Designing a minibinder against a Bacillales thioredoxin family protein

The starting design is a helical, 64-residue minibinder that rests against a thioredoxin family protein from Bacillales, mainly through its second helix and its C-terminal stretch.

Target sequence: MKTEQQYFEEGKSIQTYMNDMSTLKEESLAVYEQFQLPKDGLADKLKAHKLHFLAITEDWCGDAMMINPIIRKVAEAAGIDVRVALRDADTELIDRHLTNGGRAIPIILIFNNEGNLLGKWGPRAPEVQQIVDELRATLPSKEDPSFEEKQKEVFSSLRRRYKEEPALWSYVYNSFKETVLAVVK

Starting design: GEEDFKELLAKFGFDEAFAKKMYKVFAMYFGEEIMEASNGKELYELMLKAVDKDDSFIFIFAPQ

Computed backbone of the complex, before any changes:
Amino acid sequence: MKTEQQYFEEGKSIQTYMNDMSTLKEESLAVYEQFQLPKDGLADKLKAHKLHFLAITEDWCGDAMMINPIIRKVAEAAGIDVRVALRDADTELIDRHLTNGGRAIPIILIFNNEGNLLGKWGPRAPEVQQIVDELRATLPSKEDPSFEEKQKEVFSSLRRRYKEEPALWSYVYNSFKETVLAVVK
Amino acid sequence: GEEDFKELLAKFGFDEAFAKKMYKVFAMYFGEEIMEASNGKELYELMLKAVDKDDSFIFIFAPQ
């Protein structure tokens, strides 16, 4: 049985992963290019702890499209190696990190220099989760003949917001910052 | 089957390559159920169950 650190050691870098994506590649790279890392001292604090991260993710996941580039940019500023494990290539890993019983992604595992798992973040910032919950609540019952059309409309609009709205990126950044600072104390 | 799944995802604007990839993903969730589904309606209901359990799939119905 592989440890979380062994999954990290076998993973490809997040940079290579993002360049190799078969779907949502351009959208995710655009978020990476447009996200402006806050000048709040986070990177300097993290450098002292010699961390590395493992993202459990898949390229078809719209949440990961937005989140992975933000994590990558934080990590680059802090000198942190980030690697990827595909959720569905080996489900044993995600099954150790379920969210409400589901294999929700992305999950970011946070390690110290010795390969000990310090904590994890994901799959969503609380403010983003609230937006998703509110939009889902606007849908009619699934038996309503308009359900399929309204579902498509609502989530197409949300995906566009994920790739275009810096406020959502800030929610992700600040949520991740809070988690990583807590686990290095 | 897989042909019905391709037709379903084409309805949402996804191409055949993506549909083939996602059929494999959903087969991991549903095993024989996805192979035994006889029409797009049955497949759509399986996809809704997947989203209810794991909303990482919420954008499967929402193409670019």
């Amino acid at each position: 049985m592989k440890t979380e650190q062994q999954y990290f050691e076998e993973g490809k870098s997040i940079q290579t992963y993002m360049n190799d994506m078969s779907t949502l590649k351009e959208e995710s790279l655009a978020v990476y290019e447009q996200f402006q890392l806050p000048k709040d001292g986070l990177a300097d604090k993290l450098k002292a702890h010699k961390l590395h991260f493992l993202a459990i993710t898949e390229d078809w996941c719209g949440d990961a499209m937005m989140i992975n580039p933000i994590i990558r940019k934080v990590a680059e500023a802090a000198g942190i190696d980030v690697r990827v494990a595909l959720r569905d290539a080996d489900t044993e890993l995600i099954d150790r990190h379920l969210t409400n019983g589901g294999r929700a992604i992305p999950i970011i595992l946070i390690f110290n220099n010795e390969g000990n798992l310090l904590g994890k973040w994901g799959p969503r910032a609380p403010e983003v989760q609230q937006i998703v919950d509110e939009l889902r609540a606007t849908l009619p019952s699934k038996e309503d003949p308009s359900f399929e059309e309204k579902q498509k409309e609502v989530f197409s609009s949300l995906r566009r917001r994920y790739k275009e709205e810096p406020a959502l990126w800030s929610y992700v950044y600040n949520s991740f910052k809070e988690t990583v600072l807590a686990v290095v104390k | 089957g897989e042909e019905d799944f391709k037709e379903l995802l084409a309805k949402f604007g996804f191409d055949e390559a993506f549909a083939k990839k996602m059929y494999k993903v959903f087969a991991m969730y549903f095993g024989e159920e996805i192979m035994e589904a006889s029409n797009g309606k049955e497949l759509y209901e399986l996809m809704l169950k997947a989203v209810d359990k794991d909303d990482s799939f919420i954008f499967i119905f929402a193409p670019q």

Binder residues F18, M22, V25, S56 and F57 gather around the target's loop residue W60. The binder's D54 pairs with target R87, and its D55 with target R124 and R136, while its I58, F59 and A62 lie against target F155. All structures and outcomes here are computed, and none has been measured in a laboratory. Each mutant is made from the best design so far, called the baseline, and compared with it.

1. What happens when M28N puts a short amide in the binder's second helix? Prediction: the replacement is predicted to be tolerated, scoring about the same, and the baseline stays. M28 leans on target D88, whereas N28 has no steady partner, which suggests that this contact contributes little.

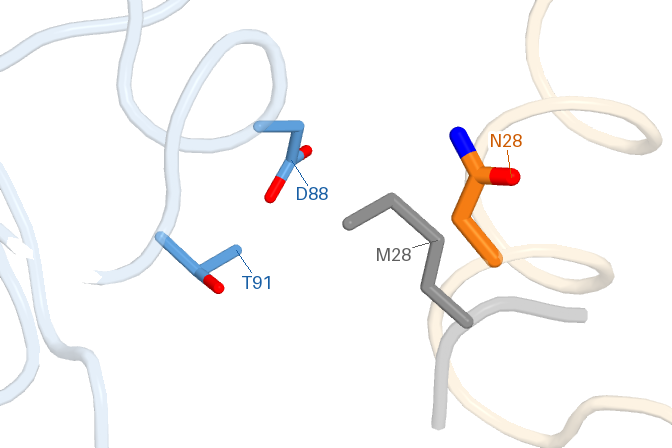
M28N beside target D88 and T91, with the old side chain in gray, the new one in orange and target residues in blue. Dashes in these pictures mark polar contacts in a single prediction; the text goes by what most predictions agree on, which may be fewer bonds.

2. How does Y29R, one position along, fare? Prediction: it is a better predicted binder and becomes the baseline. Y29 only grazes target R87 and R103, and R29 brings a positive charge near both, so the local contacts do not explain the gain. Elsewhere, binder S56 gains a hydrogen bond to target R87 and contact with target I105, while binder D55 loses a backbone hydrogen bond to target R124.

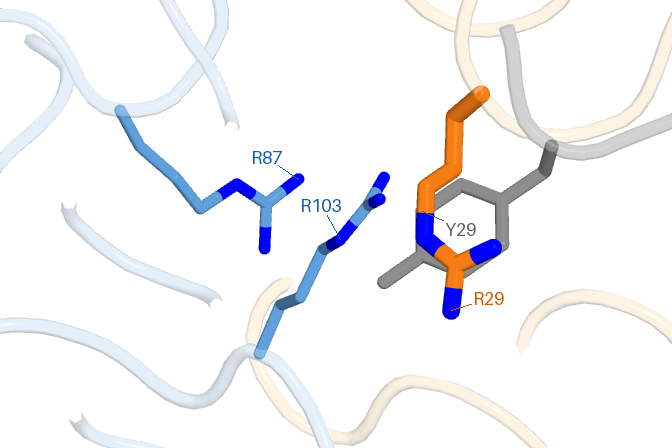
Y29R with target R87 and R103.

3. What does V51A do in the fourth helix? Prediction: this mutant is predicted to bind worse and is dropped. Neither side chain holds a steady contact with the target, and binder A62 even gains contact with target R159. The interface offers no explanation, though valine may help support the binder's own fold.

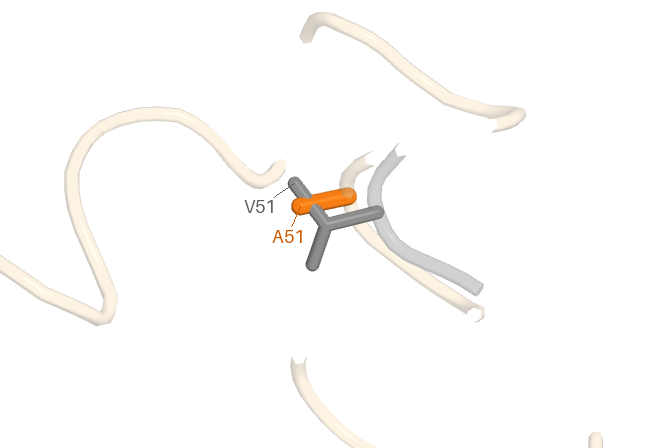
V51A, with no target residue close enough to be drawn.

4. What if F12Y and F14Y are combined with the reversal R29Y? Prediction: the mutant is superior by the score, and all three replacements are carried forward. In the first helix, F12 rests against target E148 and K152. Y12 stays against K152 and hydrogen-bonds to E148, as suits a hydroxyl-bearing ring beside charged residues. Binder Y14, in a loop, has no lasting target contact, and the restored Y29 now hydrogen-bonds to target R87. The new bonds may help, but no replacement can be credited alone.

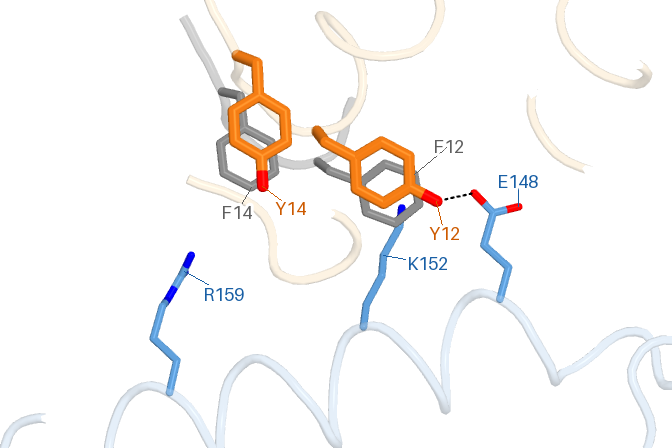
F12Y and F14Y with target E148, K152 and R159.

5. How do K21R and Y29R act together in the second helix? Prediction: predicted affinity rises, and this mutant becomes the baseline. Like the lysine before it, R21 hydrogen-bonds to target S22 and forms a salt bridge with target D59. R29 gives up the tyrosine's bond to target R87 and finds no steady partner. These contacts leave the gain unexplained, and since Y29R helps by itself in mutant 2, K21R need not be responsible.

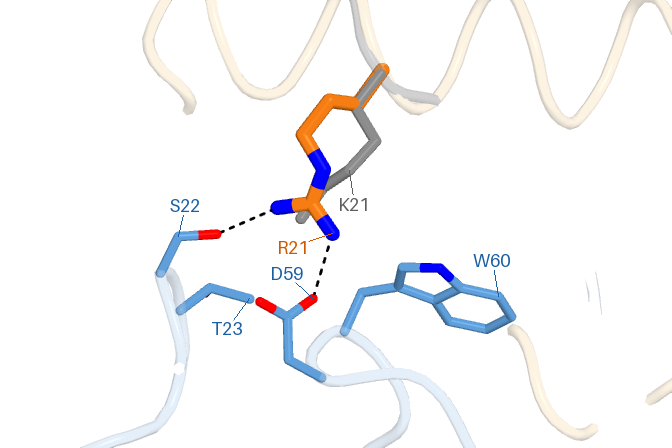
K21R with target S22, T23, D59 and W60.

6. What comes of pairing I34L, in the third helix, with V51A? Prediction: the pair gives a poorer predicted binder and is not kept. Position 34 has no steady target contact with either side chain, and position 51 only brushes target R136. Next door, however, binder D52 loses the salt bridge it makes with R136 in the baseline. Hydrogen bonds from binder R21 to target S22 and from binder S56 to the target's I105 backbone also go, suggesting an indirect cost.

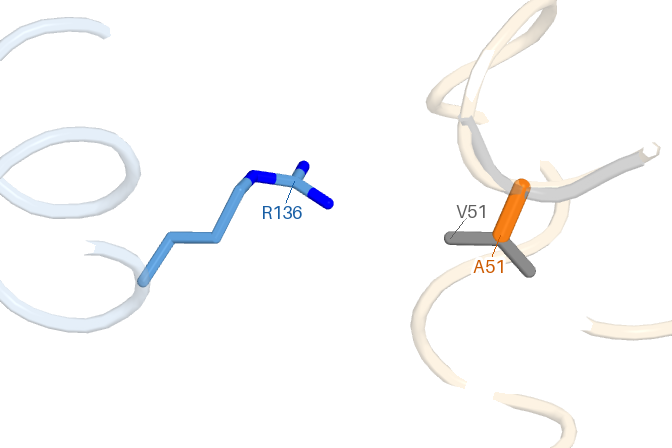
V51A with target R136.

7. How does V51A behave alongside A17K and I60L? Prediction: the combination is inferior by the score, so the baseline stands. Positions 17 and 60 do not engage the target before or after, and position 51 still just skims target R136. Binder D52 again loses its bridge to R136, binder S56 loses its bond to the target's I105 backbone, and binder F59 leaves target F155. Every mutant containing V51A scores worse, which points toward keeping valine.

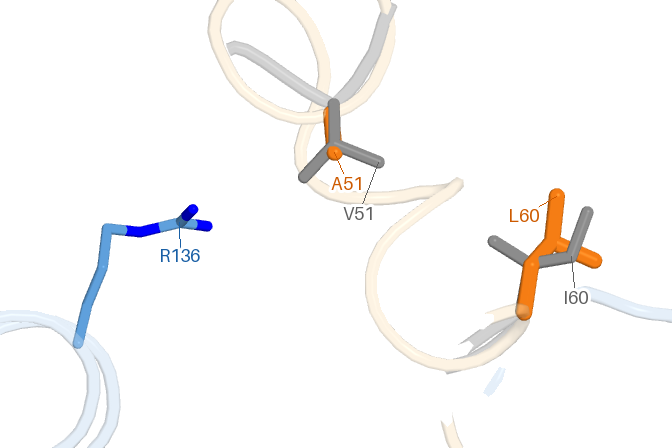
V51A and I60L with target R136.

8. What about I34L and I60L, with V51 left in place? Prediction: predicted affinity falls, and neither is retained. Neither position holds on to the target as isoleucine or leucine. Yet the links from binder D52 to target R136 and from binder S56 to the target's I105 backbone disappear again, as does the hydrogen bond from binder Y44 to target Q151. A change in side-chain branching may be enough to shift how the binder presents its surface.

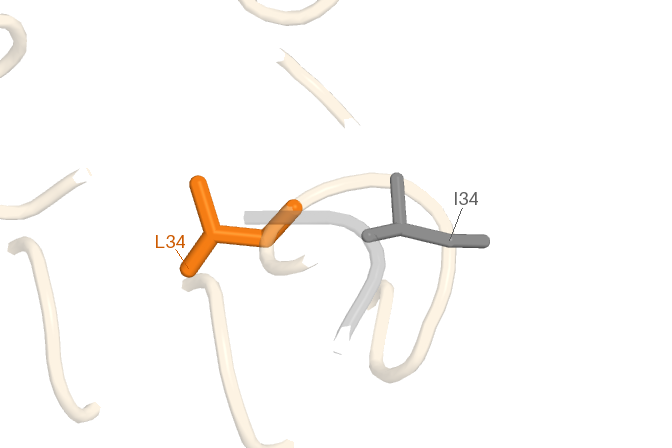
I34L, with the old binder laid onto the new pose and no target residue close enough to be drawn.

9. What is the effect of D54H with I58L? Prediction: the mutant is predicted to bind far worse and is discarded. In the baseline, loop residue D54 forms a salt bridge with target R87, and I58 in the fifth helix sits against target F155. The mutant cannot be placed reliably, so its contacts are unknown. Losing a negative charge beside arginine is a plausible cause, although leucine's different shape could matter too.

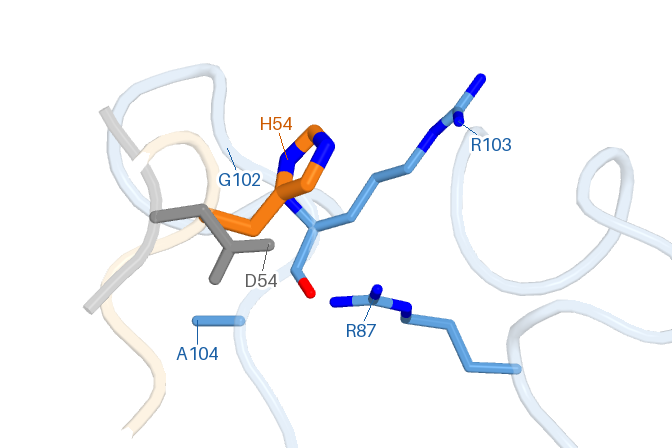
D54H with target R87, G102, R103 and A104.

10. How does the design respond to V25N and I58D? Prediction: it is far inferior by the score, and the baseline is unchanged. N25 turns valine's contact with target D88 into a hydrogen bond. D58 still touches target F155 and adds salt bridges to target R124 and R136, while binder D52 loses its own bridge to R136. The new polar pairings may not repay the cost of shedding water and giving up hydrophobic surface beside an aromatic ring.

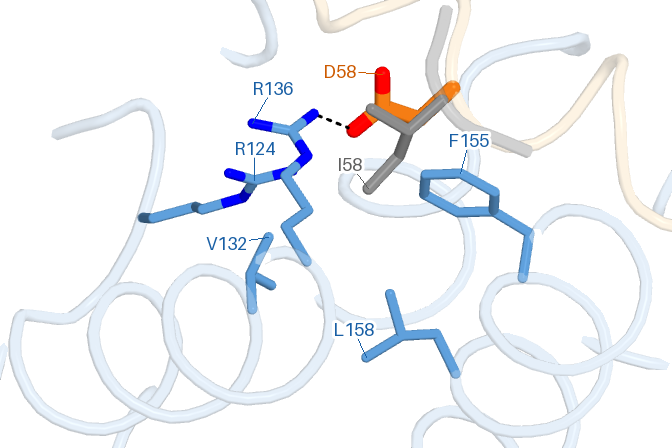
I58D with target R124, V132, R136, F155 and L158.

11. What follows from F18A, S56N and A62G together? Prediction: predicted affinity falls steeply, and none is kept. In the baseline, F18 and S56 both touch target W60, S56 bonds to the target's I105 backbone, and A62 meets target F155 and R159. No trustworthy arrangement emerges for the mutant. Removing a ring, enlarging the serine and loosening the tail with glycine could each contribute.

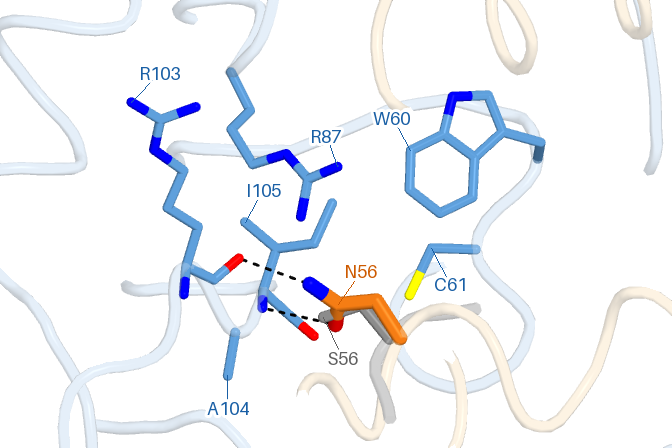
S56N with target W60, C61, R87, R103, A104 and I105.

12. Where do D54N and P63K lead? Prediction: they are predicted to be severely damaging and are set aside. Asparagine resembles D54 in shape but lacks the charge that pairs with target R87. Lysine replaces a rigid proline that lies against target K152 and bonds through its backbone to target R159. The modelled complex is too uncertain to read, but both replacements make the binder more positive beside basic target residues, a likely penalty.

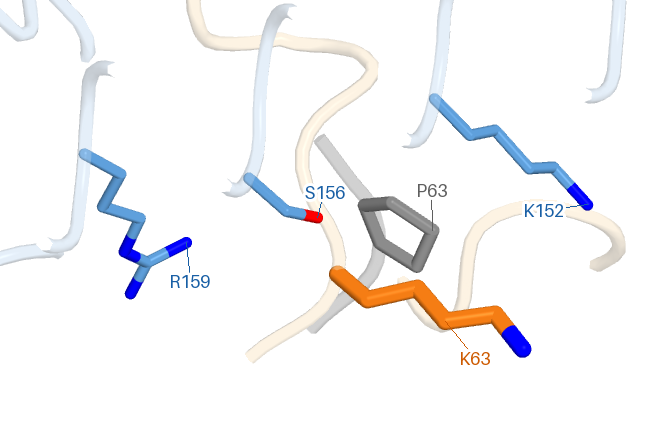
P63K with target K152, S156 and R159.

13. How do D52S, F57Y and Q64K compare with the baseline? Prediction: they make a poorer predicted binder and are not adopted. S52 lacks the aspartate's salt bridges to target R136 and K142. Y57 keeps the ring contact with target W60 and adds a hydrogen bond to target R87, while position 64 hardly reaches target R159 in either form. The lost charge pairing may outweigh the added bond, though binder F59 also slips off target F155.

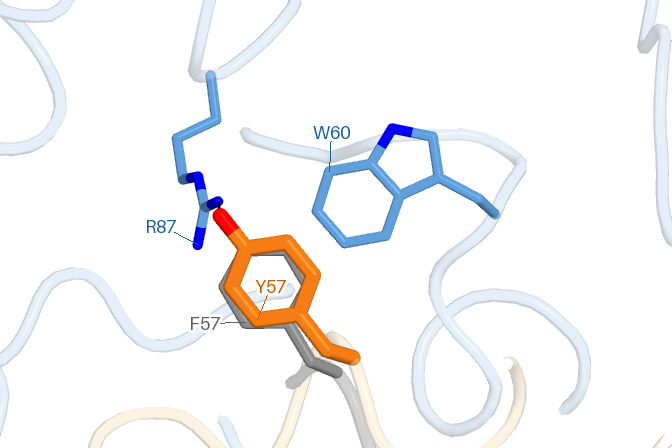
F57Y with target W60 and R87.

14. What results from L48S, S56W and F61S? Prediction: the mutant is predicted to bind much worse, and the baseline holds. L48 ordinarily rests on target F147 and F61 on target Q151, and serine offers far less surface for either. Tryptophan, meanwhile, demands much more room than S56 between target W60 and I105. With no dependable placement for this mutant, lost packing and crowding remain only possibilities.

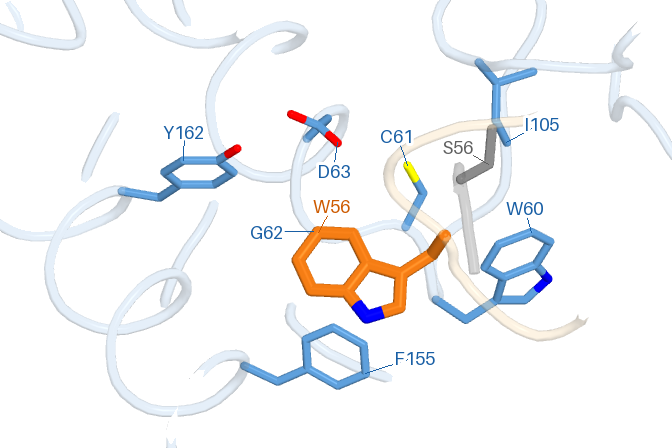
S56W with target residues including W60, I105, F155 and Y162.

15. What happens when F18A accompanies S56Y? Prediction: the result is a far poorer predicted binder and is not kept. A18 no longer reaches target W60. Y56 spreads across target W60, C61, R87, R103, A104 and I105 and hydrogen-bonds to R87, but lacks serine's bond to the I105 backbone. Binder Y12 also loses its hold on target E148 and K152. Broader contact at one position apparently cannot offset these losses, though the two replacements cannot be judged separately.

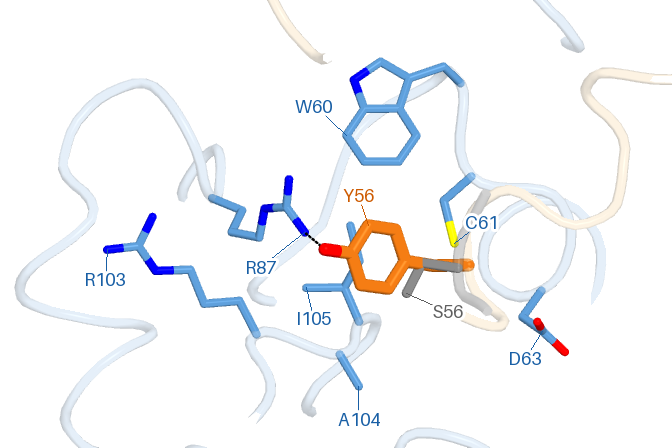
S56Y with target residues including W60, R87, R103 and I105.

The best design overall is mutant 5, which differs from the start by F12Y, F14Y, K21R and Y29R. It is far superior to the start by the score, and its interface is predicted with confidence.

Final design: GEEDFKELLAKYGYDEAFAKRMYKVFAMRFGEEIMEASNGKELYELMLKAVDKDDSFIFIFAPQ

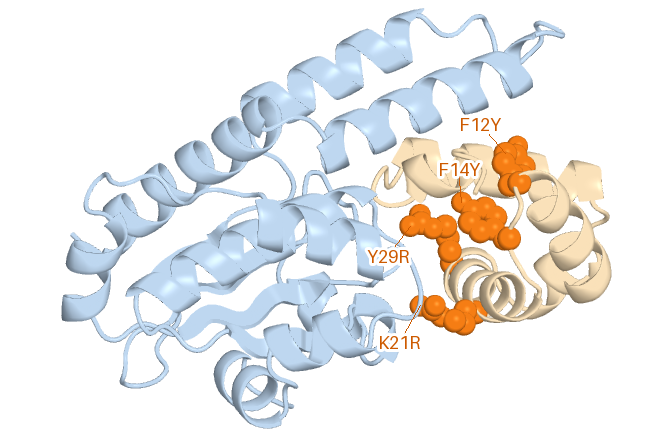
The whole final complex, with the target in pale blue, the binder in pale orange and side chains that differ from the start as orange spheres.

The predictions favor a binder that covers two hydrophobic areas of the target. Binder F18, M22 and F57 surround target W60, with a small serine at 56 bonding to the target's I105 backbone. Binder I58, F59 and A62 cover target F155, with F59 extending to target L158, R159 and Y162, and binder L48 meeting target F147 nearby. Acidic side chains at binder positions 52, 54 and 55 complement the target's R87, R124, R136 and K142. At the edges, the favored design has Y12 facing target E148 and R21 facing target D59, although neither is tested alone, and R29 helps for reasons its contacts do not reveal.

The predictions disfavor mutants that neutralize D52 or D54, enlarge S56, put a charge at 58 or strip large hydrophobic side chains from the interface, with the caveat that all these replacements come in combinations. They also favor keeping V51 and the isoleucines at 34 and 60, despite their slight or absent contact with the target. Extra hydrogen bonds or salt bridges do not by themselves make a better predicted binder.